Student: The target is a DUF4232 domain-containing protein from Streptomyces: MLVTAVHRFAGQQGDHLLVTASNEGTKPCWVTSYPAVKLGEDVDGDALPHSKKDNPGGDKHITLRPGGKAYSAVNLFDYGSKNHTAYSFAIALRGADGHNGPFHSVDTKGQKPQFSWNEADVLNWSAKRRYGF

The starting minibinder is: SDDDREIRIIIKKLKDGTYIVRIELYEDGKYVKKLYEVKAKNGPTVSYDDAGNPIVIFIDADDDIVVVLIPPSSPTTLVFEDEDN

Predicted complex (target, then binder):
Amino acid sequence: MLVTAVHRFAGQQGDHLLVTASNEGTKPCWVTSYPAVKLGEDVDGDALPHSKKDNPGGDKHITLRPGGKAYSAVNLFDYGSKNHTAYSFAIALRGADGHNGPFHSVDTKGQKPQFSWNEADVLNWSAKRRYGF
Amino acid sequence: SDDDREIRIIIKKLKDGTYIVRIELYEDGKYVKKLYEVKAKNGPTVSYDDAGNPIVIFIDADDDIVVVLIPPSSPTTLVFEDEDN
């Protein structure tokens, strides 16, 4: 499975990390509920919550045939001048049993801009791209 | 016929100073297909996760930061190429 994360509208309204999972293999695979995401370097911190404005329920399975894709997003909300900031995040996928796979830590320092947020949340996986932009 | 899968991540520097980031699937040492290809405005940064899998980070043509990772189910080889001047 190939995973891409694209940081869109950094530091602006609609700031988000667009996450795409692609089945590049020859066998079916799946994604479950929403990806586990941590922002910043605190490896012991809690993963971000599911978005309260997304469809509640979180345990949705999407089966991906070869070439299939699923989409999620990490929303970054900035309400003022005293935000959390970081250059790093970590992502883990959930298996069919609901257990997290390994976290993949990413440091984007040297690639601008940094993540900045007061609150952040994650959308469920969807067969349709989560934002049109 | 065996299930020996290999992923190759190719970072190719172009003459105009931009880059191509391409991901290719190989089976039994033979090219199968292209999984991903985009133009990068800068030299991509490569880091590795705890299991030694490469993570590629770059800025795309739309000025978005792009992170590409491959979960650890396939051996991955990193290849740097230059378009020689």

Every structure and binding verdict here comes from computation, not experiment.

The first candidate is D64->E + V66->A. The binder's D64 touches the target's V6 and forms a salt bridge with its R8, while V66 also rests on V6. Beneficial, detrimental or neutral?

Tutor: Neutral, as predicted, so the starting design remains the incumbent. E64 keeps the charge and the salt bridge, while the smaller A66 only grazes the target's A5 and V6.

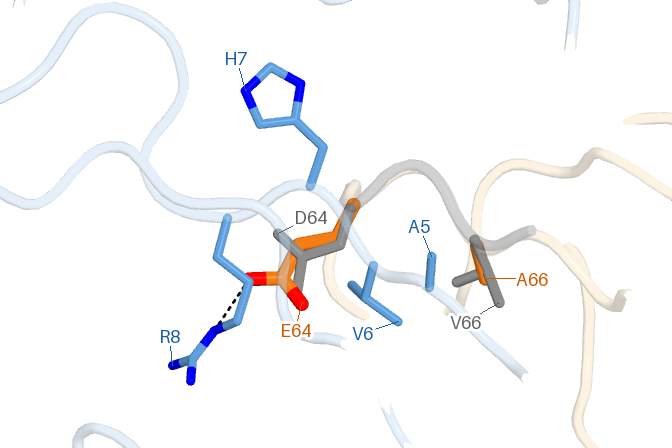
D64->E + V66->A near target A5, V6, H7 and R8, with old side chains gray, new ones orange and target residues blue. These views use one predicted model apiece and draw its polar contacts as dashes; the text goes by what most predictions agree on, which may be fewer bonds.

Student: The binder's L69 pairs backbones with the target's V3 and packs against V3 and H104. Would L69->R strengthen the grip?

Tutor: No, the predicted grip is far weaker, and no reliable pose emerges. A long, charged side chain probably suits this largely nonpolar spot poorly.

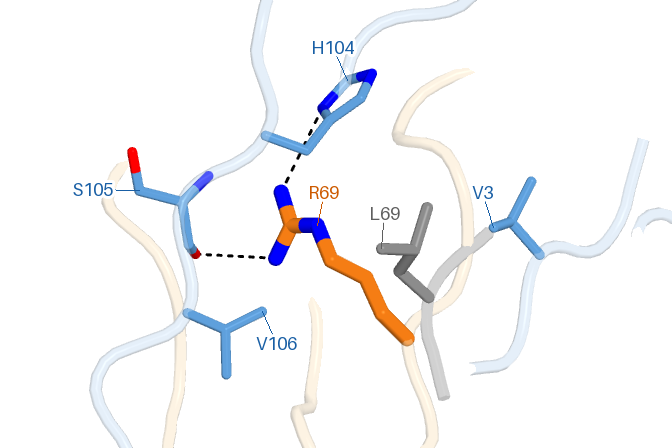
L69->R near target V3, H104, S105 and V106.

Student: Does L69->H, at that same contact with V3 and H104, raise, lower or preserve binding?

Tutor: It lowers predicted binding, again leaving the pose uncertain. A polar ring seems a poor substitute for leucine's hydrocarbon.

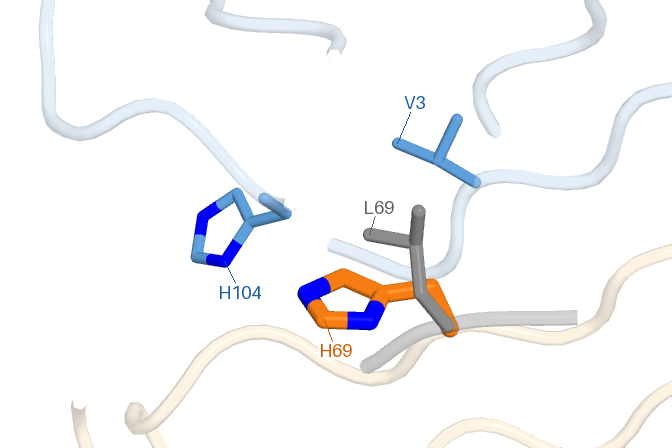
L69->H near target V3 and H104.

Student: The binder's I23 brushes the target's L2, and P71 lies against its M1. What affinity change is expected for I23->V + P71->K?

Tutor: None to speak of, so neither is kept. V23 still brushes L2. Unlike proline, K71 has a backbone NH, and it makes a backbone hydrogen bond with M1, but the pair brings no net gain.

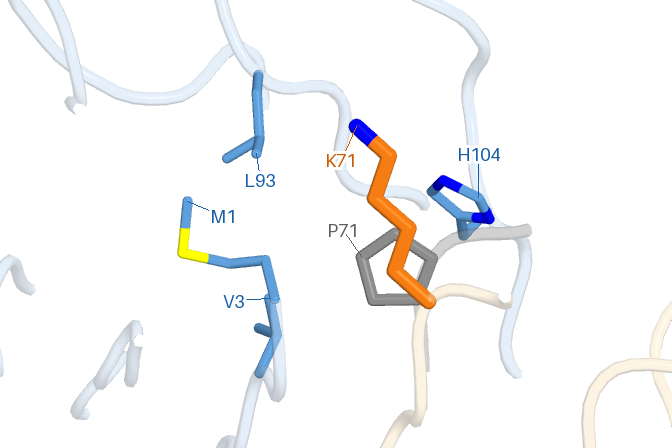
P71->K near target M1, V3, L93 and H104.

Student: The binder's D49 hydrogen-bonds to the target's H104. Is binding lost with D49->N?

Tutor: Yes, predicted binding declines, and the binder has no dependable placement. Asparagine is similar in size but neutral, which suggests the carboxylate matters beside this histidine.

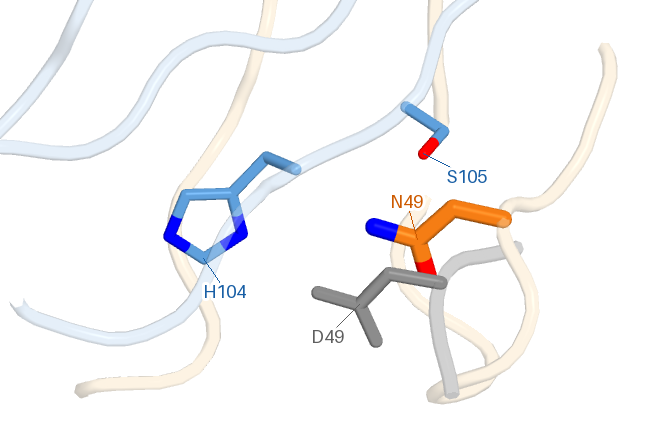
D49->N near target H104 and S105.

Student: S74, in a binder loop, has no consistent target contact. Which label fits S74->Y?

Tutor: Beneficial in the prediction, and it becomes the incumbent. Y74 settles against the target's E24, although L69 loses contact with H104. The large ring probably reaches surface that serine cannot.

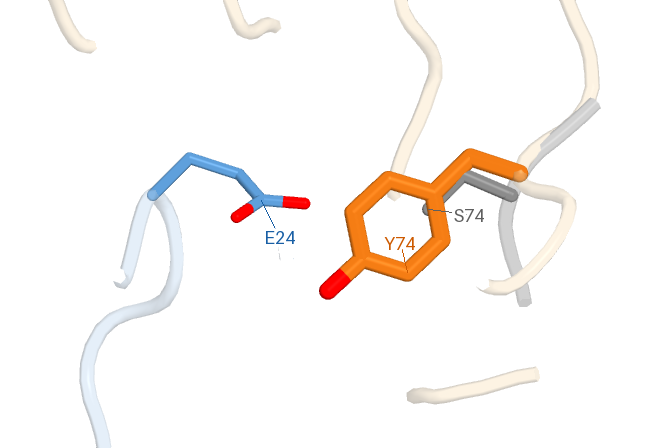
S74->Y near target E24.

Student: L35, on the binder's third strand, also leans on the target's E24. Would L35->N tighten the hold?

Tutor: No, the modelled hold weakens. N35 keeps that contact and adds hydrogen bonds to E24, including its backbone. These may not repay the cost of stripping water from an amide.

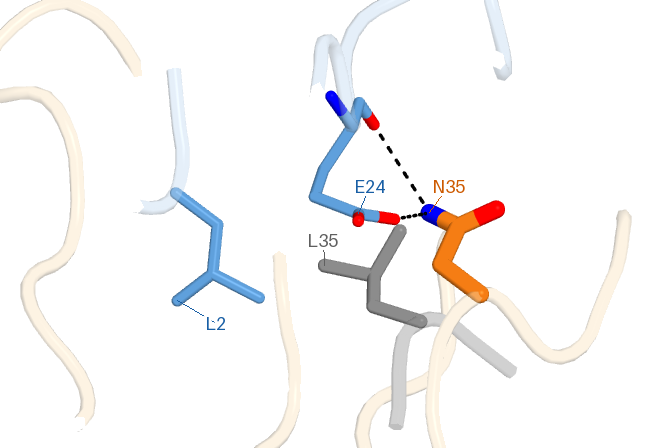
L35->N near target L2 and E24.

Student: The binder's L25 only skims the target's E24. Does L25->F raise, lower or preserve binding?

Tutor: It lowers computed binding. F25 still only skims E24, so the contacts offer no clear explanation.

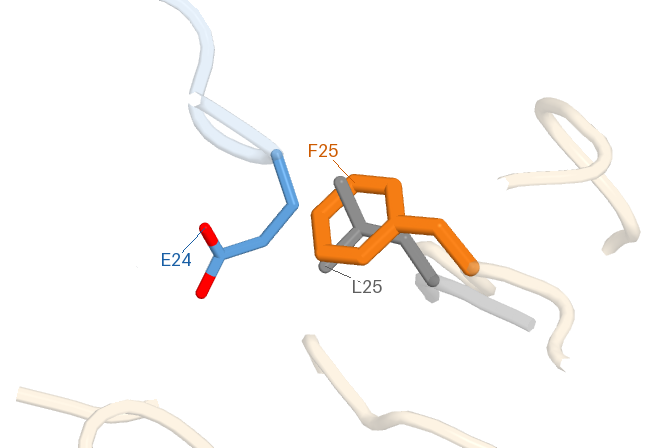
L25->F near target E24.

Student: In the incumbent, D64 rests against the target's V6 and R8. What is the expected affinity change for D64->L?

Tutor: A decrease. L64 leaves R8 and scarcely reaches the target's V6 and H7, while the binder's V66 loses its contact with V6. An acid near R8 may help position this strand, even though the incumbent shows no salt bridge there.

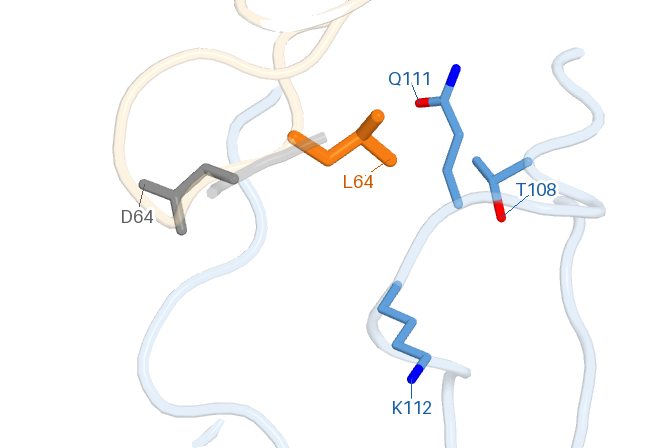
D64->L near target T108, Q111 and K112, with the old binder laid onto the new pose.

Student: D60, on the binder's fifth strand, makes no lasting target contact. Is binding lost with D60->L?

Tutor: Yes, it is predicted to decline. L60 makes no lasting contact either, and contacts elsewhere both appear and disappear, leaving the cause unclear.

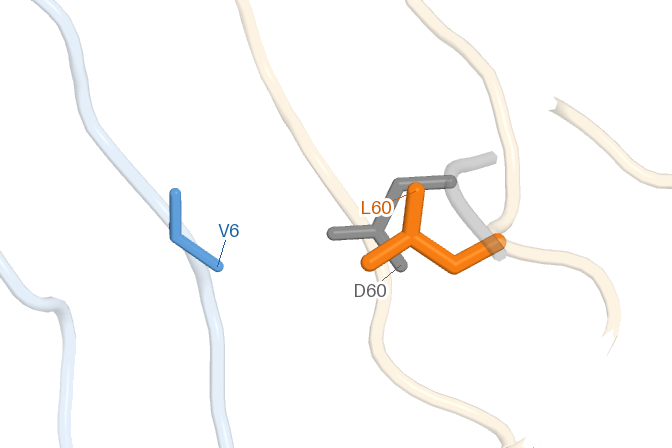
D60->L near target V6.

Student: Back to L35, which lies against the target's E24. Is L35->Q beneficial, detrimental or neutral?

Tutor: Detrimental, by prediction. Q35 touches E24 and hydrogen-bonds to its backbone. Both amides add hydrogen bonds yet fare worse, so leucine's nonpolar bulk seems more valuable here.

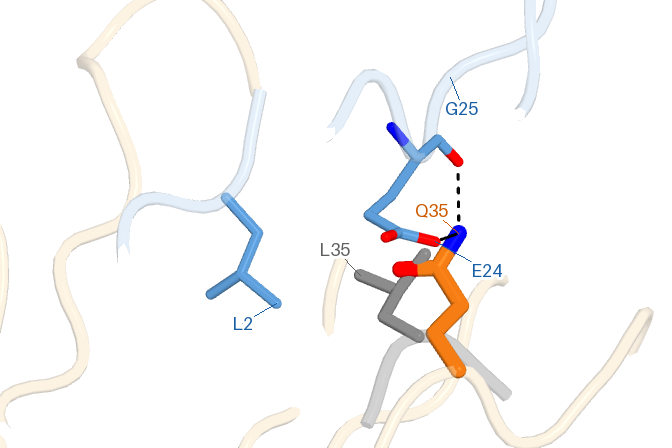
L35->Q near target L2, E24 and G25.

Student: D64 contacts the target's V6 and R8, and L69 now contacts its V3 and V106. Would D64->L + L69->M strengthen the grip?

Tutor: No, the predicted grip weakens, with no trustworthy pose. D64->L is already unfavorable alone, so methionine's share is unknown.

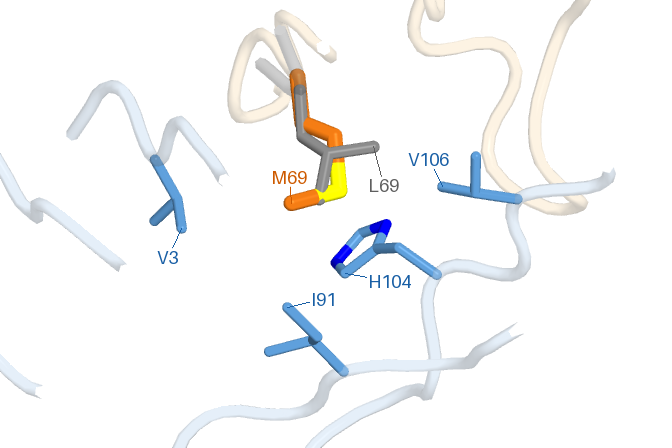
L69->M near target V3, I91, H104 and V106.

Student: The binder's T18 has no regular target contact, while I65 pairs backbones with the target's H7 and touches Q111 and K112. Does T18->S + I65->L raise, lower or preserve binding?

Tutor: It raises predicted binding greatly, and both mutations enter the incumbent. S18 still makes no steady contact. L65 keeps the H7 pairing and packs against the target's T108 and Q111. Leucine branches farther from the backbone and may fit this loop better, but neither mutation appears alone, so credit cannot be assigned.

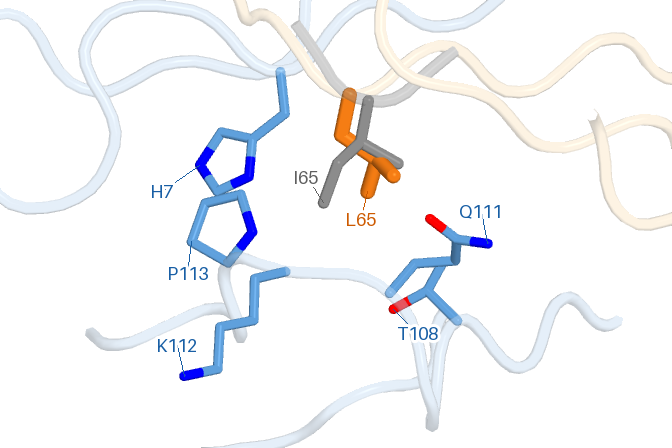
I65->L near target H7, T108, Q111, K112 and P113.

Student: P71 now touches the target's M1, L2 and E24. What affinity change is expected for P71->L?

Tutor: An increase, making this the incumbent. L71 forms a backbone hydrogen bond with M1 and packs against the target's H104, which also gains a hydrogen bond from the binder's N53. K71 makes the M1 bond too, without a gain in its paired candidate, so leucine's packing probably contributes.

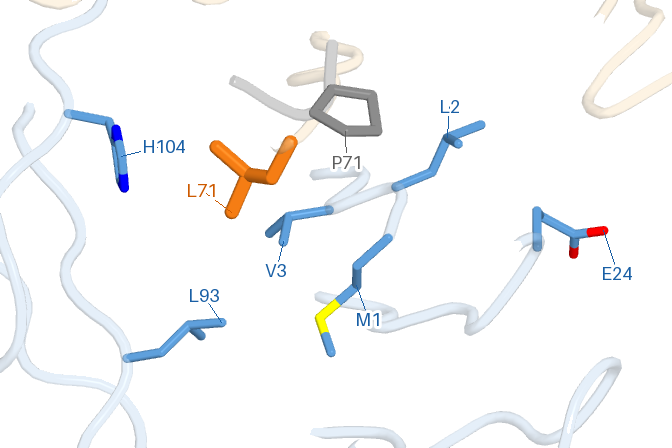
P71->L near target M1, L2, V3, E24, L93 and H104.

Student: L69 packs against the target's V3 and H104, and L71 against H104. Is binding lost with L69->I + L71->W?

Tutor: Yes, predicted binding falls sharply. Both backbone pairings survive, but I69 stops packing against V3, W71 turns to the target's L93, and the bond from N53 to H104 disappears. Altered branching and extra bulk may spoil the fit, though either mutation could be responsible.

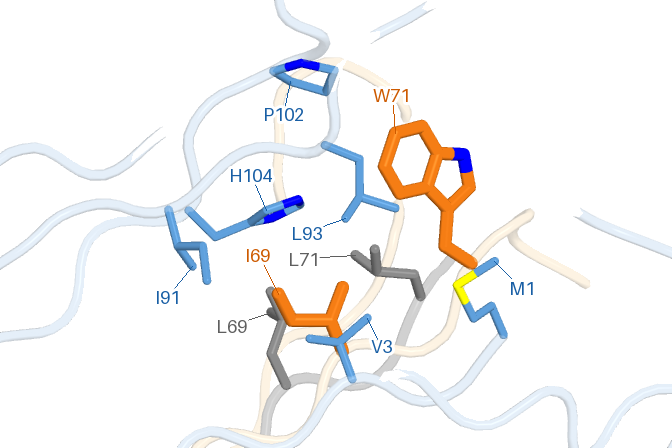
L69->I + L71->W near target M1, V3, I91, L93, P102 and H104.

Student: The binder's T45 hydrogen-bonds to the target's Q111. Which label fits T45->I?

Tutor: Neutral in the model, so T45 stays. I45 gives up that bond and rests against the target's K109, while several contacts with its K112 vanish. New packing may offset the losses.

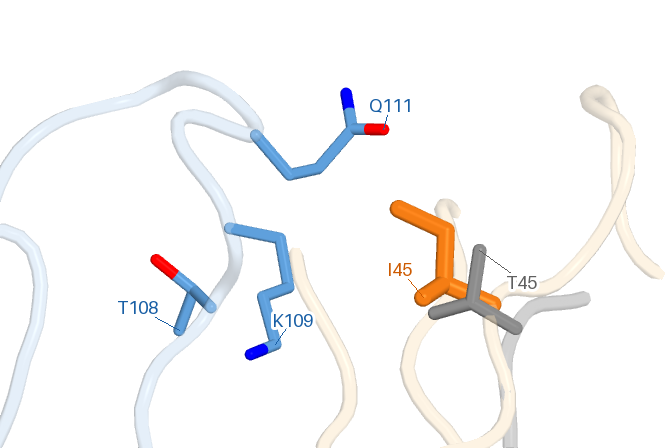
T45->I near target T108, K109 and Q111.

Student: The binder's I57 sits against the target's Q111. Would I57->V strengthen the grip?

Tutor: No, predicted binding stays roughly where it is, and the incumbent stands. V57 touches Q111 and also the target's T108, so a slightly smaller nonpolar side chain appears sufficient.

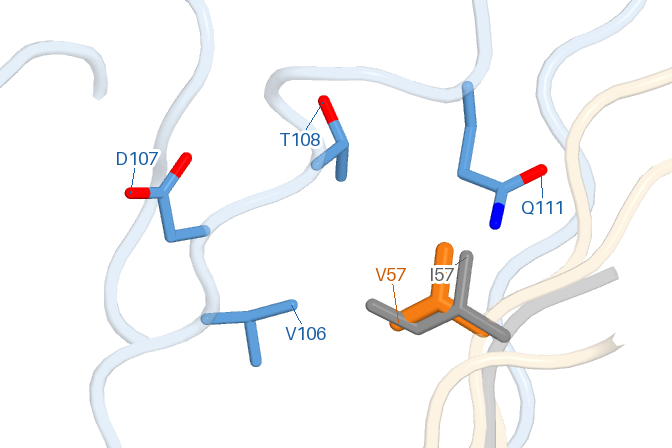
I57->V near target V106, D107, T108 and Q111.

Student: Which design is best overall?

Tutor: The one carrying T18->S + I65->L + P71->L + S74->Y. Its predicted binding is far better than the start's, and its interface is modelled with confidence: SDDDREIRIIIKKLKDGSYIVRIELYEDGKYVKKLYEVKAKNGPTVSYDDAGNPIVIFIDADDDLVVVLILPSYPTTLVFEDEDN

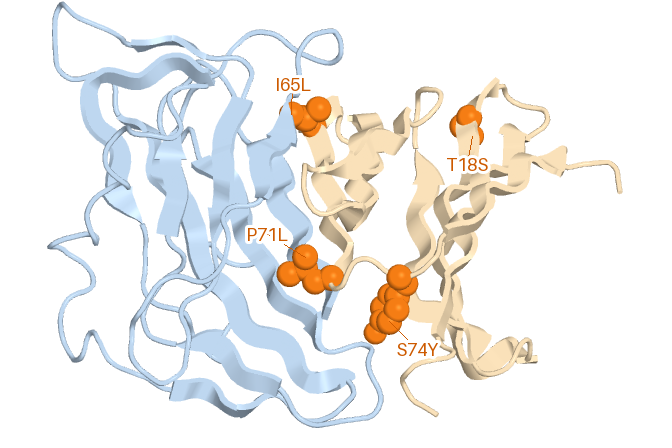
The final complex, with the target pale blue, the binder pale orange and side chains that differ from the start as orange spheres.

Student: What does this target want from a binder?

Tutor: The predictions favor a strand running along the target's first strand, with binder positions 65, 67, 69 and 71 pairing backbones with H7, A5, V3 and M1. Their side chains are nonpolar and of moderate size: L65 against the target's T108, Q111 and K112, V67 against F89 and V106, L69 against V3 and H104, and L71 against H104.

Around that strand, they favor aspartate at binder position 49 for the target's H104, an acid at 64 near its R8, leucine at 35 beside its E24, and tyrosine at 74, although the tyrosine's E24 contact does not persist in the final model. Positions 45 and 57 tolerate some change.

They disfavor arginine or histidine at 69, amides at 35 or 49, leucine at 60 or 64, phenylalanine at 25, and I69 combined with W71. An added hydrogen bond alone does not ensure better predicted binding.